Substitutions in a nanobody designed against a Kriegella HPt domain-containing protein

The starting design was a 118-residue nanobody that sat against a helical surface of its target, an HPt domain-containing protein from Kriegella. All structures and effects on binding were computed predictions, not measurements.

Target: MKNFKTLQSLTKNNANSDAANIDLKPLYDDCMGDCDMLEELIGLYKKNILEFVGQTKINLENQDCKGLKFSIHKLKCSLLLLKTQDLFNIVEKMHVICVAEEDTGQLQNLFKCFLDSYPSIERAIDKQFLNLLNKE

Starting nanobody: QVQLQESGGGLVQAGGSLRLSCAGSGRTSDIDMMAWFRQAPGKEREFVSSIKADGSSIVYRDSVKGRFTIARDNAANAVYLQMNSLKPEDTAVYYCAAHLSGRSRLYWGQGTQVTVSS

Modelled complex:
Amino acid sequence: MKNFKTLQSLTKNNANSDAANIDLKPLYDDCMGDCDMLEELIGLYKKNILEFVGQTKINLENQDCKGLKFSIHKLKCSLLLLKTQDLFNIVEKMHVICVAEEDTGQLQNLFKCFLDSYPSIERAIDKQFLNLLNKE
Amino acid sequence: QVQLQESGGGLVQAGGSLRLSCAGSGRTSDIDMMAWFRQAPGKEREFVSSIKADGSSIVYRDSVKGRFTIARDNAANAVYLQMNSLKPEDTAVYYCAAHLSGRSRLYWGQGTQVTVSS
Repeated sequence: MKNFKTLQSLTKNNANSDAANIDLKPLYDDCMGDCDMLEELIGLYKKNILEFVGQTKINLENQDCKGLKFSIHKLKCSLLLLKTQDLFNIVEKMHVICVAEEDTGQLQNLFKCFLDSYPSIERAIDKQFLNLLNKE
Repeated sequence: QVQLQESGGGLVQAGGSLRLSCAGSGRTSDIDMMAWFRQAPGKEREFVSSIKADGSSIVYRDSVKGRFTIARDNAANAVYLQMNSLKPEDTAVYYCAAHLSGRSRLYWGQGTQVTVSS
């Protein structure tokens, strides 16, 4: 059985992307070096991303602006915690468009950008977590 | 307890290839990530590559990207590192590591020596 590299090969890393700028050190320090706590926070971040993705598919299909605004609000704290600013900016733009009742096609494009950006962020988080564990 | 055993190291000329294997035994059901690290003489142990248990997320250090390929064999509880276009700076002891869900430490193998001669 060979490795699977499909989604990552389709989305090239941008030099100024969240994946290039991710740094777990501040959160690790905030946890006082407690890697169990850090692992739980990373897990919650990933869970909140997956919940946002699932709910946003439904909200965009149903043109449910209230549901979308709620999902964005729930996600924002997680995005700020890990300073994934590119993802934060994407969801803020989705929020503005939804409130302004603008072109829903742009919402779909922004959601696609979110989906394309997240896998490289997850890879960067995993690498830094393993490096922190290596130094323990 | 998880035990990891590396194999496949050796001496190879620059430009050559080696395939490293890491077999896991014991309580392997909790492993959520496996990784390769390496340590050259006088240097700190450094990350090389990692793969999630389901094979979906693969990471490489920049200096090996495109030359090394990590793969997982779920049936064998094994991870592999195919190393192509080897360079003298790849010379190191290569360590297999596993992270178990909910445990904030890495479980390590004993290491396997890779030596790339110019």

Numbering is sequential along each chain, and residues belong to the nanobody unless labelled as the target's. In CDR3, H99 and G102 hydrogen-bonded to target E39, and S104 to target C35 and D36. L106 and framework residues F37, R45 and W108 gathered around target N134. M33 in CDR1 lay against target D126 and L130, while K52 in CDR2 formed a salt bridge with target E122. Each variant was made from and compared with the reference, the best design up to that point.

(1) S57R replaced a CDR2 serine that only grazed target R123 and D126. The modelled interface improved, and the variant became the reference. R57 rested against target P119, E122 and R123 and formed a salt bridge with that glutamate, so its longer reach probably engaged a patch that serine had left largely unused.

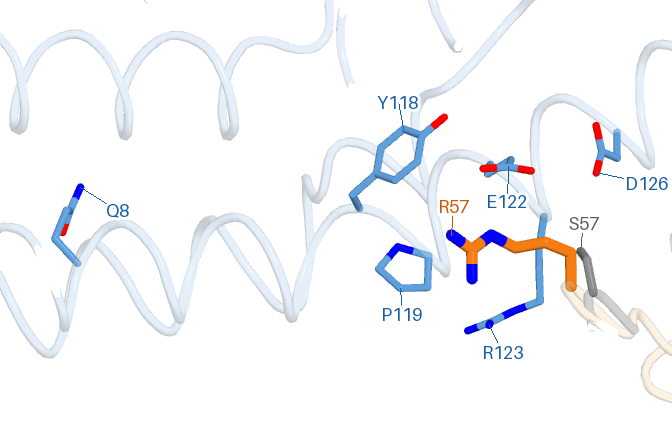
S57R beside target P119, E122 and R123, with the old side chain gray, the new one orange and target residues blue. Throughout, dashed lines are the polar contacts of just the one model drawn; the text follows the consensus of the predictions, so the two can differ.

(2) L106W enlarged the CDR3 leucine lying against target L133 and N134. The modelled interface deteriorated sharply, and leucine was retained. No reliable pose emerged; the indole may have been too bulky for this site.

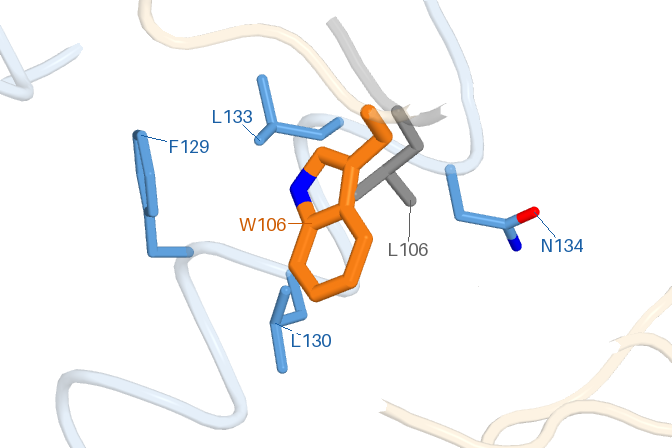
L106W overlaid on the reference pose, near target L130, L133 and N134.

(3) S101V/G102S/R105K/L106E altered CDR3. S101 and R105 had marginal contact with target E39 and L133, respectively, whereas G102 bonded through its backbone to target E39 and L106 met target L133 and N134. A large deterioration of the modelled interface ruled the variant out. Its placement was uncertain, and a charge replacing leucine was only one possible cause.

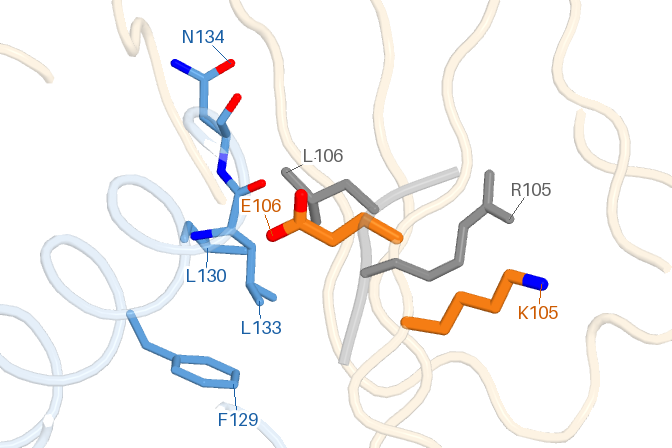
L106E and R105K overlaid on the reference pose, near target L133 and N134.

(4) S101T added a methyl group to a serine that brushed target E39. The modelled interface was essentially unchanged, and the reference stood. Threonine remained just as peripheral, and H99 lost its packing against target E39 at no evident cost.

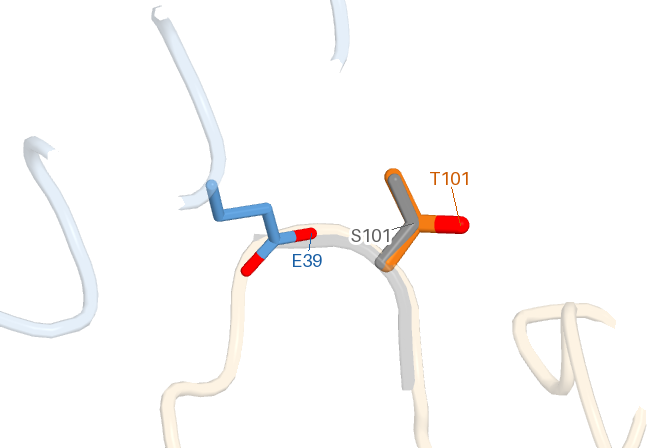
S101T beside target E39.

(5) R57S/L100V removed the arginine contacting target P119, E122 and R123 and shortened a leucine that skimmed target E39. The modelled interface deteriorated, so neither substitution was kept. S57 lost the packing and salt bridge, V100 made no consistent contact, and H99 ceased packing against target E39. The losses at position 57 probably outweighed a new salt bridge between K52 and target D126, although L100V may have contributed.

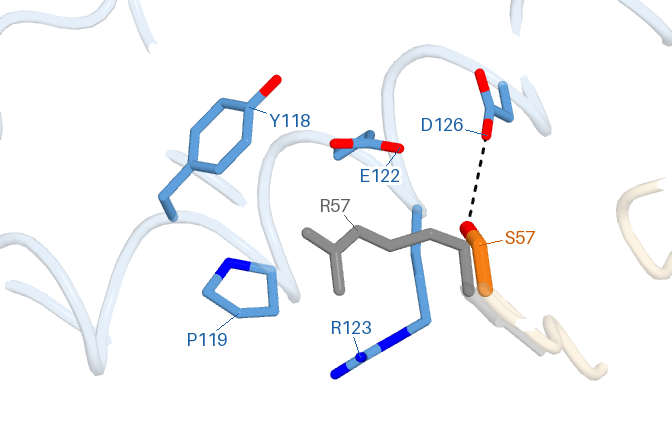
R57S beside target P119, E122, R123 and D126.

(6) R57S/I58T/L100S/L106F removed the same arginine, changed residues lightly touching target R123 (I58) and E39 (L100), and replaced the leucine against target L133 and N134. The modelled interface deteriorated greatly, and the variant was dropped. Its contacts could not be assigned, but the earlier variants made positions 57 and 106 plausible contributors.

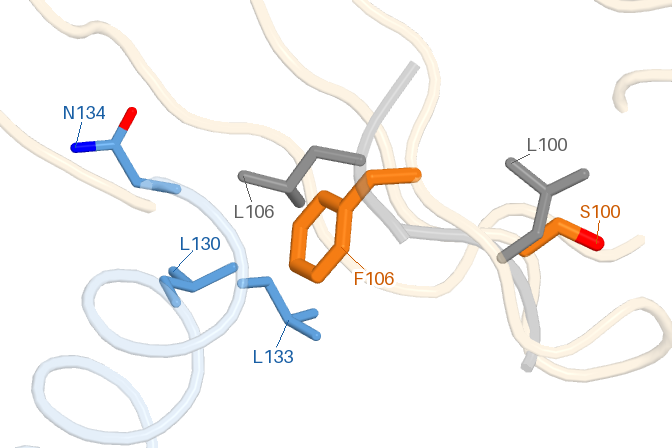
L106F and L100S overlaid on the reference pose, with target L130, L133 and N134.

(7) S50R/S101R put arginines in place of serines that scarcely reached target L130 and E39, respectively. The serines stayed, because the modelled interface deteriorated severely. The complex had no dependable pose; either position may have lacked room for a long, charged side chain.

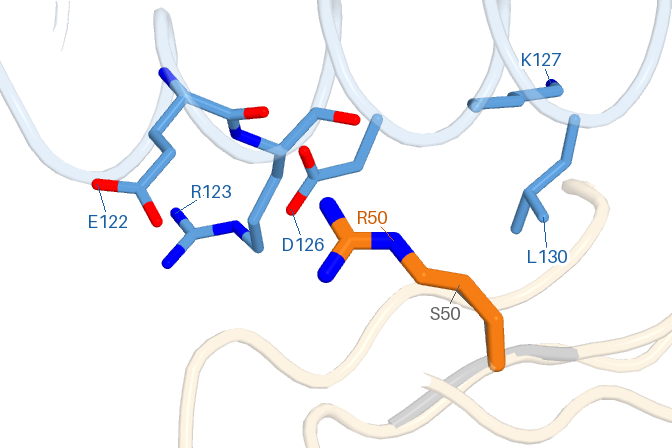
S50R overlaid on the reference pose, near target D126, K127 and L130.

(8) S50K/S104R changed the serine bordering target L130 and the serine hydrogen-bonded to target C35 and D36. The result was a steep deterioration of the modelled interface, and the pair was discarded. No pose was trustworthy. A long cation at position 50 was shared with variant 7 and may have been responsible, but it was never tested alone.

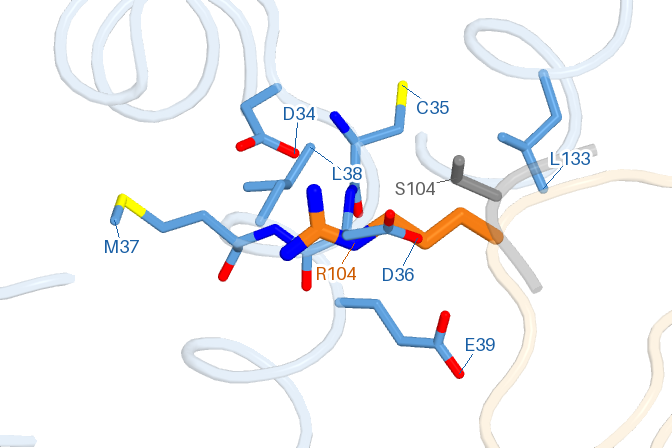
S104R overlaid on the reference pose, near target C35, D36 and E39.

(9) L106N exchanged the leucine against target L133 and N134 for a polar residue of similar size. The modelled interface deteriorated drastically, leaving the reference in place. Although no clear pose was available, this result and L106W together suggested that the site required both nonpolar character and a suitable shape.

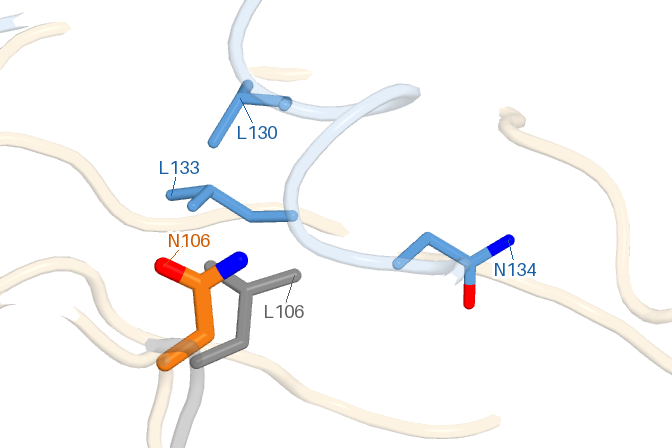
L106N overlaid on the reference pose, near target L130, L133 and N134.

(10) L100F/R103A changed two CDR3 residues with only glancing contacts, L100 with target E39 and R103 with target D36 and E39. The modelled interface deteriorated heavily, and both substitutions were rejected. The nanobody could not be placed reliably. Such slight original contacts did not explain the loss, which might have reflected an altered loop shape.

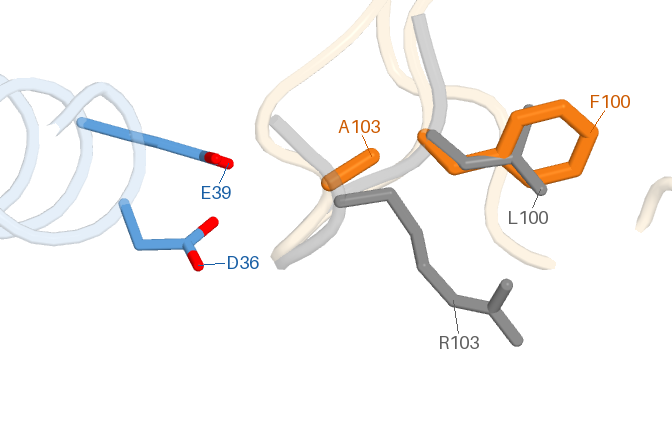
R103A and L100F overlaid on the reference pose, near target D36 and E39.

(11) K52N/R57Y/H99L/G102S replaced both residues salt-bridged to target E122 and both hydrogen-bonded to target E39; H99 also lay against target F129 and L133. A severe deterioration of the modelled interface followed, and the reference was kept. The pose was unresolved. Disturbing several polar contacts at once was a likely cause, though no single substitution could be blamed.

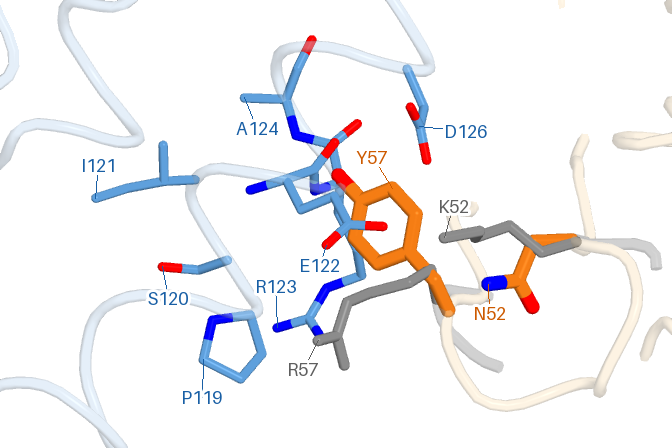
R57Y and K52N overlaid on the reference pose, near target P119, E122, R123 and D126.

(12) R103K/S104G exchanged a cation at the fringe of target D36 and E39 and removed a side chain that touched target C35 and hydrogen-bonded to target D36. The modelled interface improved, and both substitutions entered the reference. K103 stayed peripheral, G104 kept the backbone hydrogen bond to target D36, and M33 gained contact with target F129. The serine hydroxyl thus appeared dispensable. Glycine may have let the loop settle more favorably, but its effect was not separated from that of lysine.

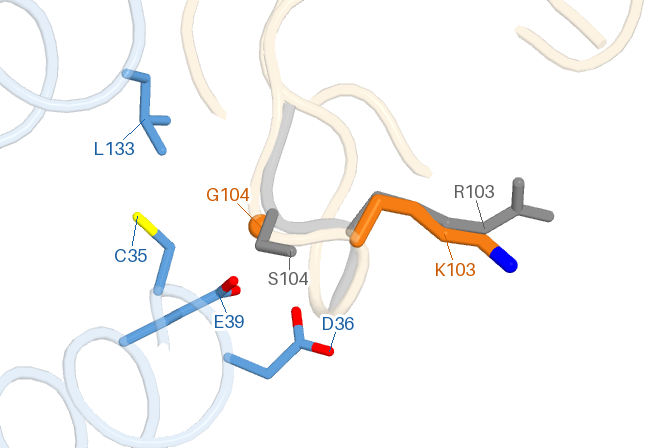
S104G and R103K beside target C35, D36 and E39.

(13) D32R/K52R/R57Y/I58L spanned CDR1 and CDR2. D32 sat near the like-charged target E39, K52 paired with target E122, R57 covered target P119, E122 and R123, and I58 grazed target R123. With these substitutions the modelled interface improved, and all four were carried forward. R32 formed a salt bridge with target E39, and R52 bridged to target E122 and D126, although both arginines lay near the positive target K46. Y57 preserved the packing without the salt bridge, and L58 remained marginal. M33 and H99 lost their packing against target F129 and E39, respectively. Better charge pairing at positions 32 and 52 was a plausible explanation, but neither substitution was isolated.

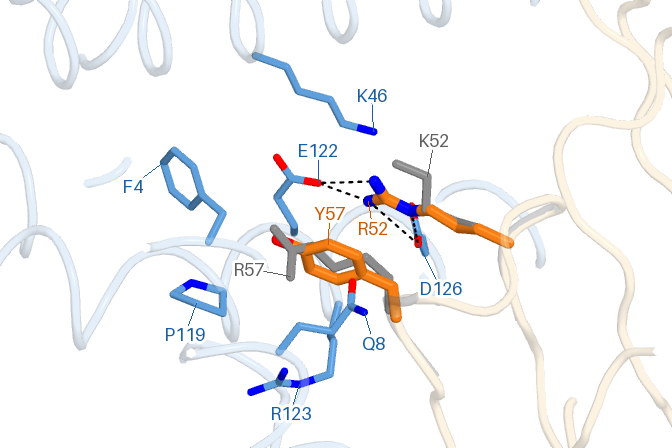
R57Y and K52R near target K46, P119, E122, R123 and D126, with the previous nanobody overlaid on the new pose.

(14) R52K/Y57L/G104E/L106I changed the arginine bridging target E122 and D126, the tyrosine against target P119, E122 and R123, the glycine bonded to target D36, and the leucine against target L133 and N134. The modelled interface deteriorated sharply, and none was adopted. No credible pose was obtained. Repulsion between E104 and target D36, or a poorer fit of the branched I106, were among the possible causes.

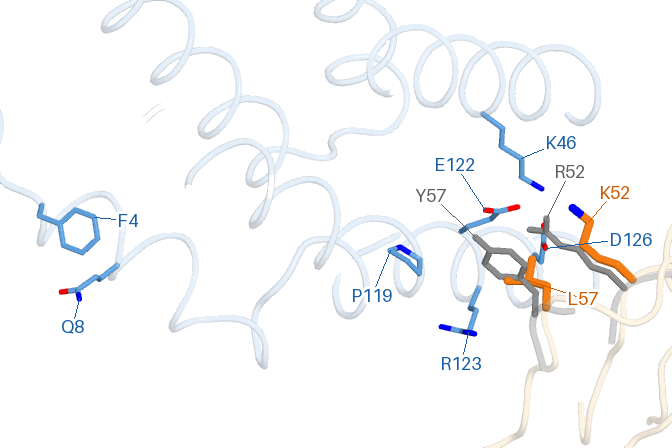
Y57L and R52K near target P119, E122, R123 and D126.

(15) L58K placed a charge at a position that hardly touched target R123. The modelled interface held about level, so leucine remained. Lysine made the same faint contact, suggesting that this side chain contributed little directly.

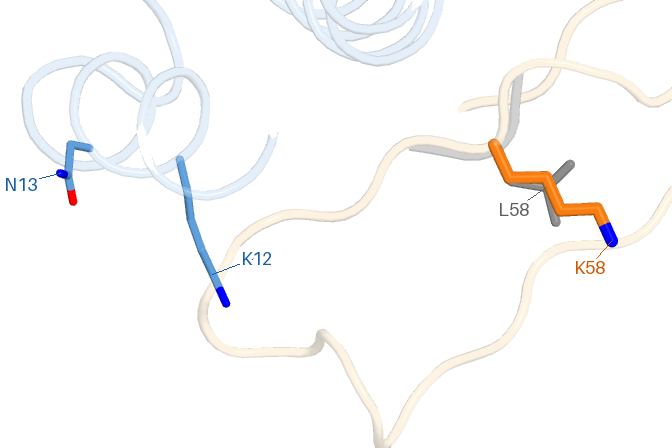
L58K with target K12 and N13.

The best design overall was variant 13, which carried D32R/K52R/S57Y/I58L/R103K/S104G relative to the start. Its modelled interface was greatly improved over the starting one and was predicted with confidence.

Final nanobody: QVQLQESGGGLVQAGGSLRLSCAGSGRTSDIRMMAWFRQAPGKEREFVSSIRADGSYLVYRDSVKGRFTIARDNAANAVYLQMNSLKPEDTAVYYCAAHLSGKGRLYWGQGTQVTVSS

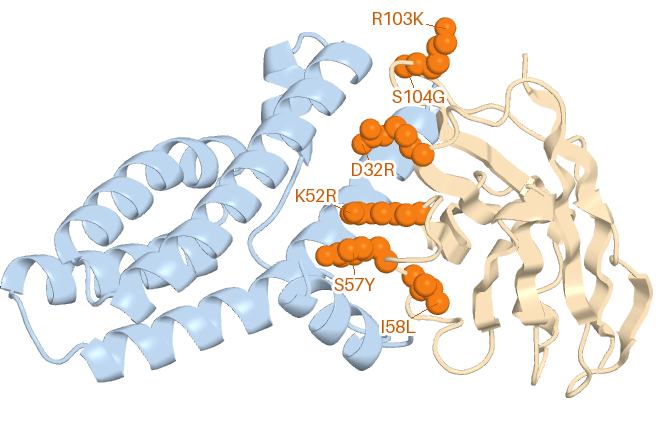
The final complex, with the target pale blue, the nanobody pale orange and side chains differing from the start as orange spheres.

Overall, the predictions favored a binder that met the target's acidic residues with cations and hydrogen bonds: R32, H99 and the G102 backbone at target E39, R52 at target E122 and D126, and the backbone of a small residue 104 at target D36. They favored a large side chain at position 57, arginine or tyrosine, across target P119, E122 and R123. Leucine was preferred at position 106, joining M33, F37, H99 and W108 in covering target F129, L130, L133 and N134. The contacts of R45 with target N134, and of F47 and V59 with target K127, persisted but were never varied. The clearest choices to avoid were tryptophan and asparagine at position 106. Long cations at position 50, charged residues at 104 and the L100F/R103A pair were also disfavored, though only on the evidence of combined substitutions.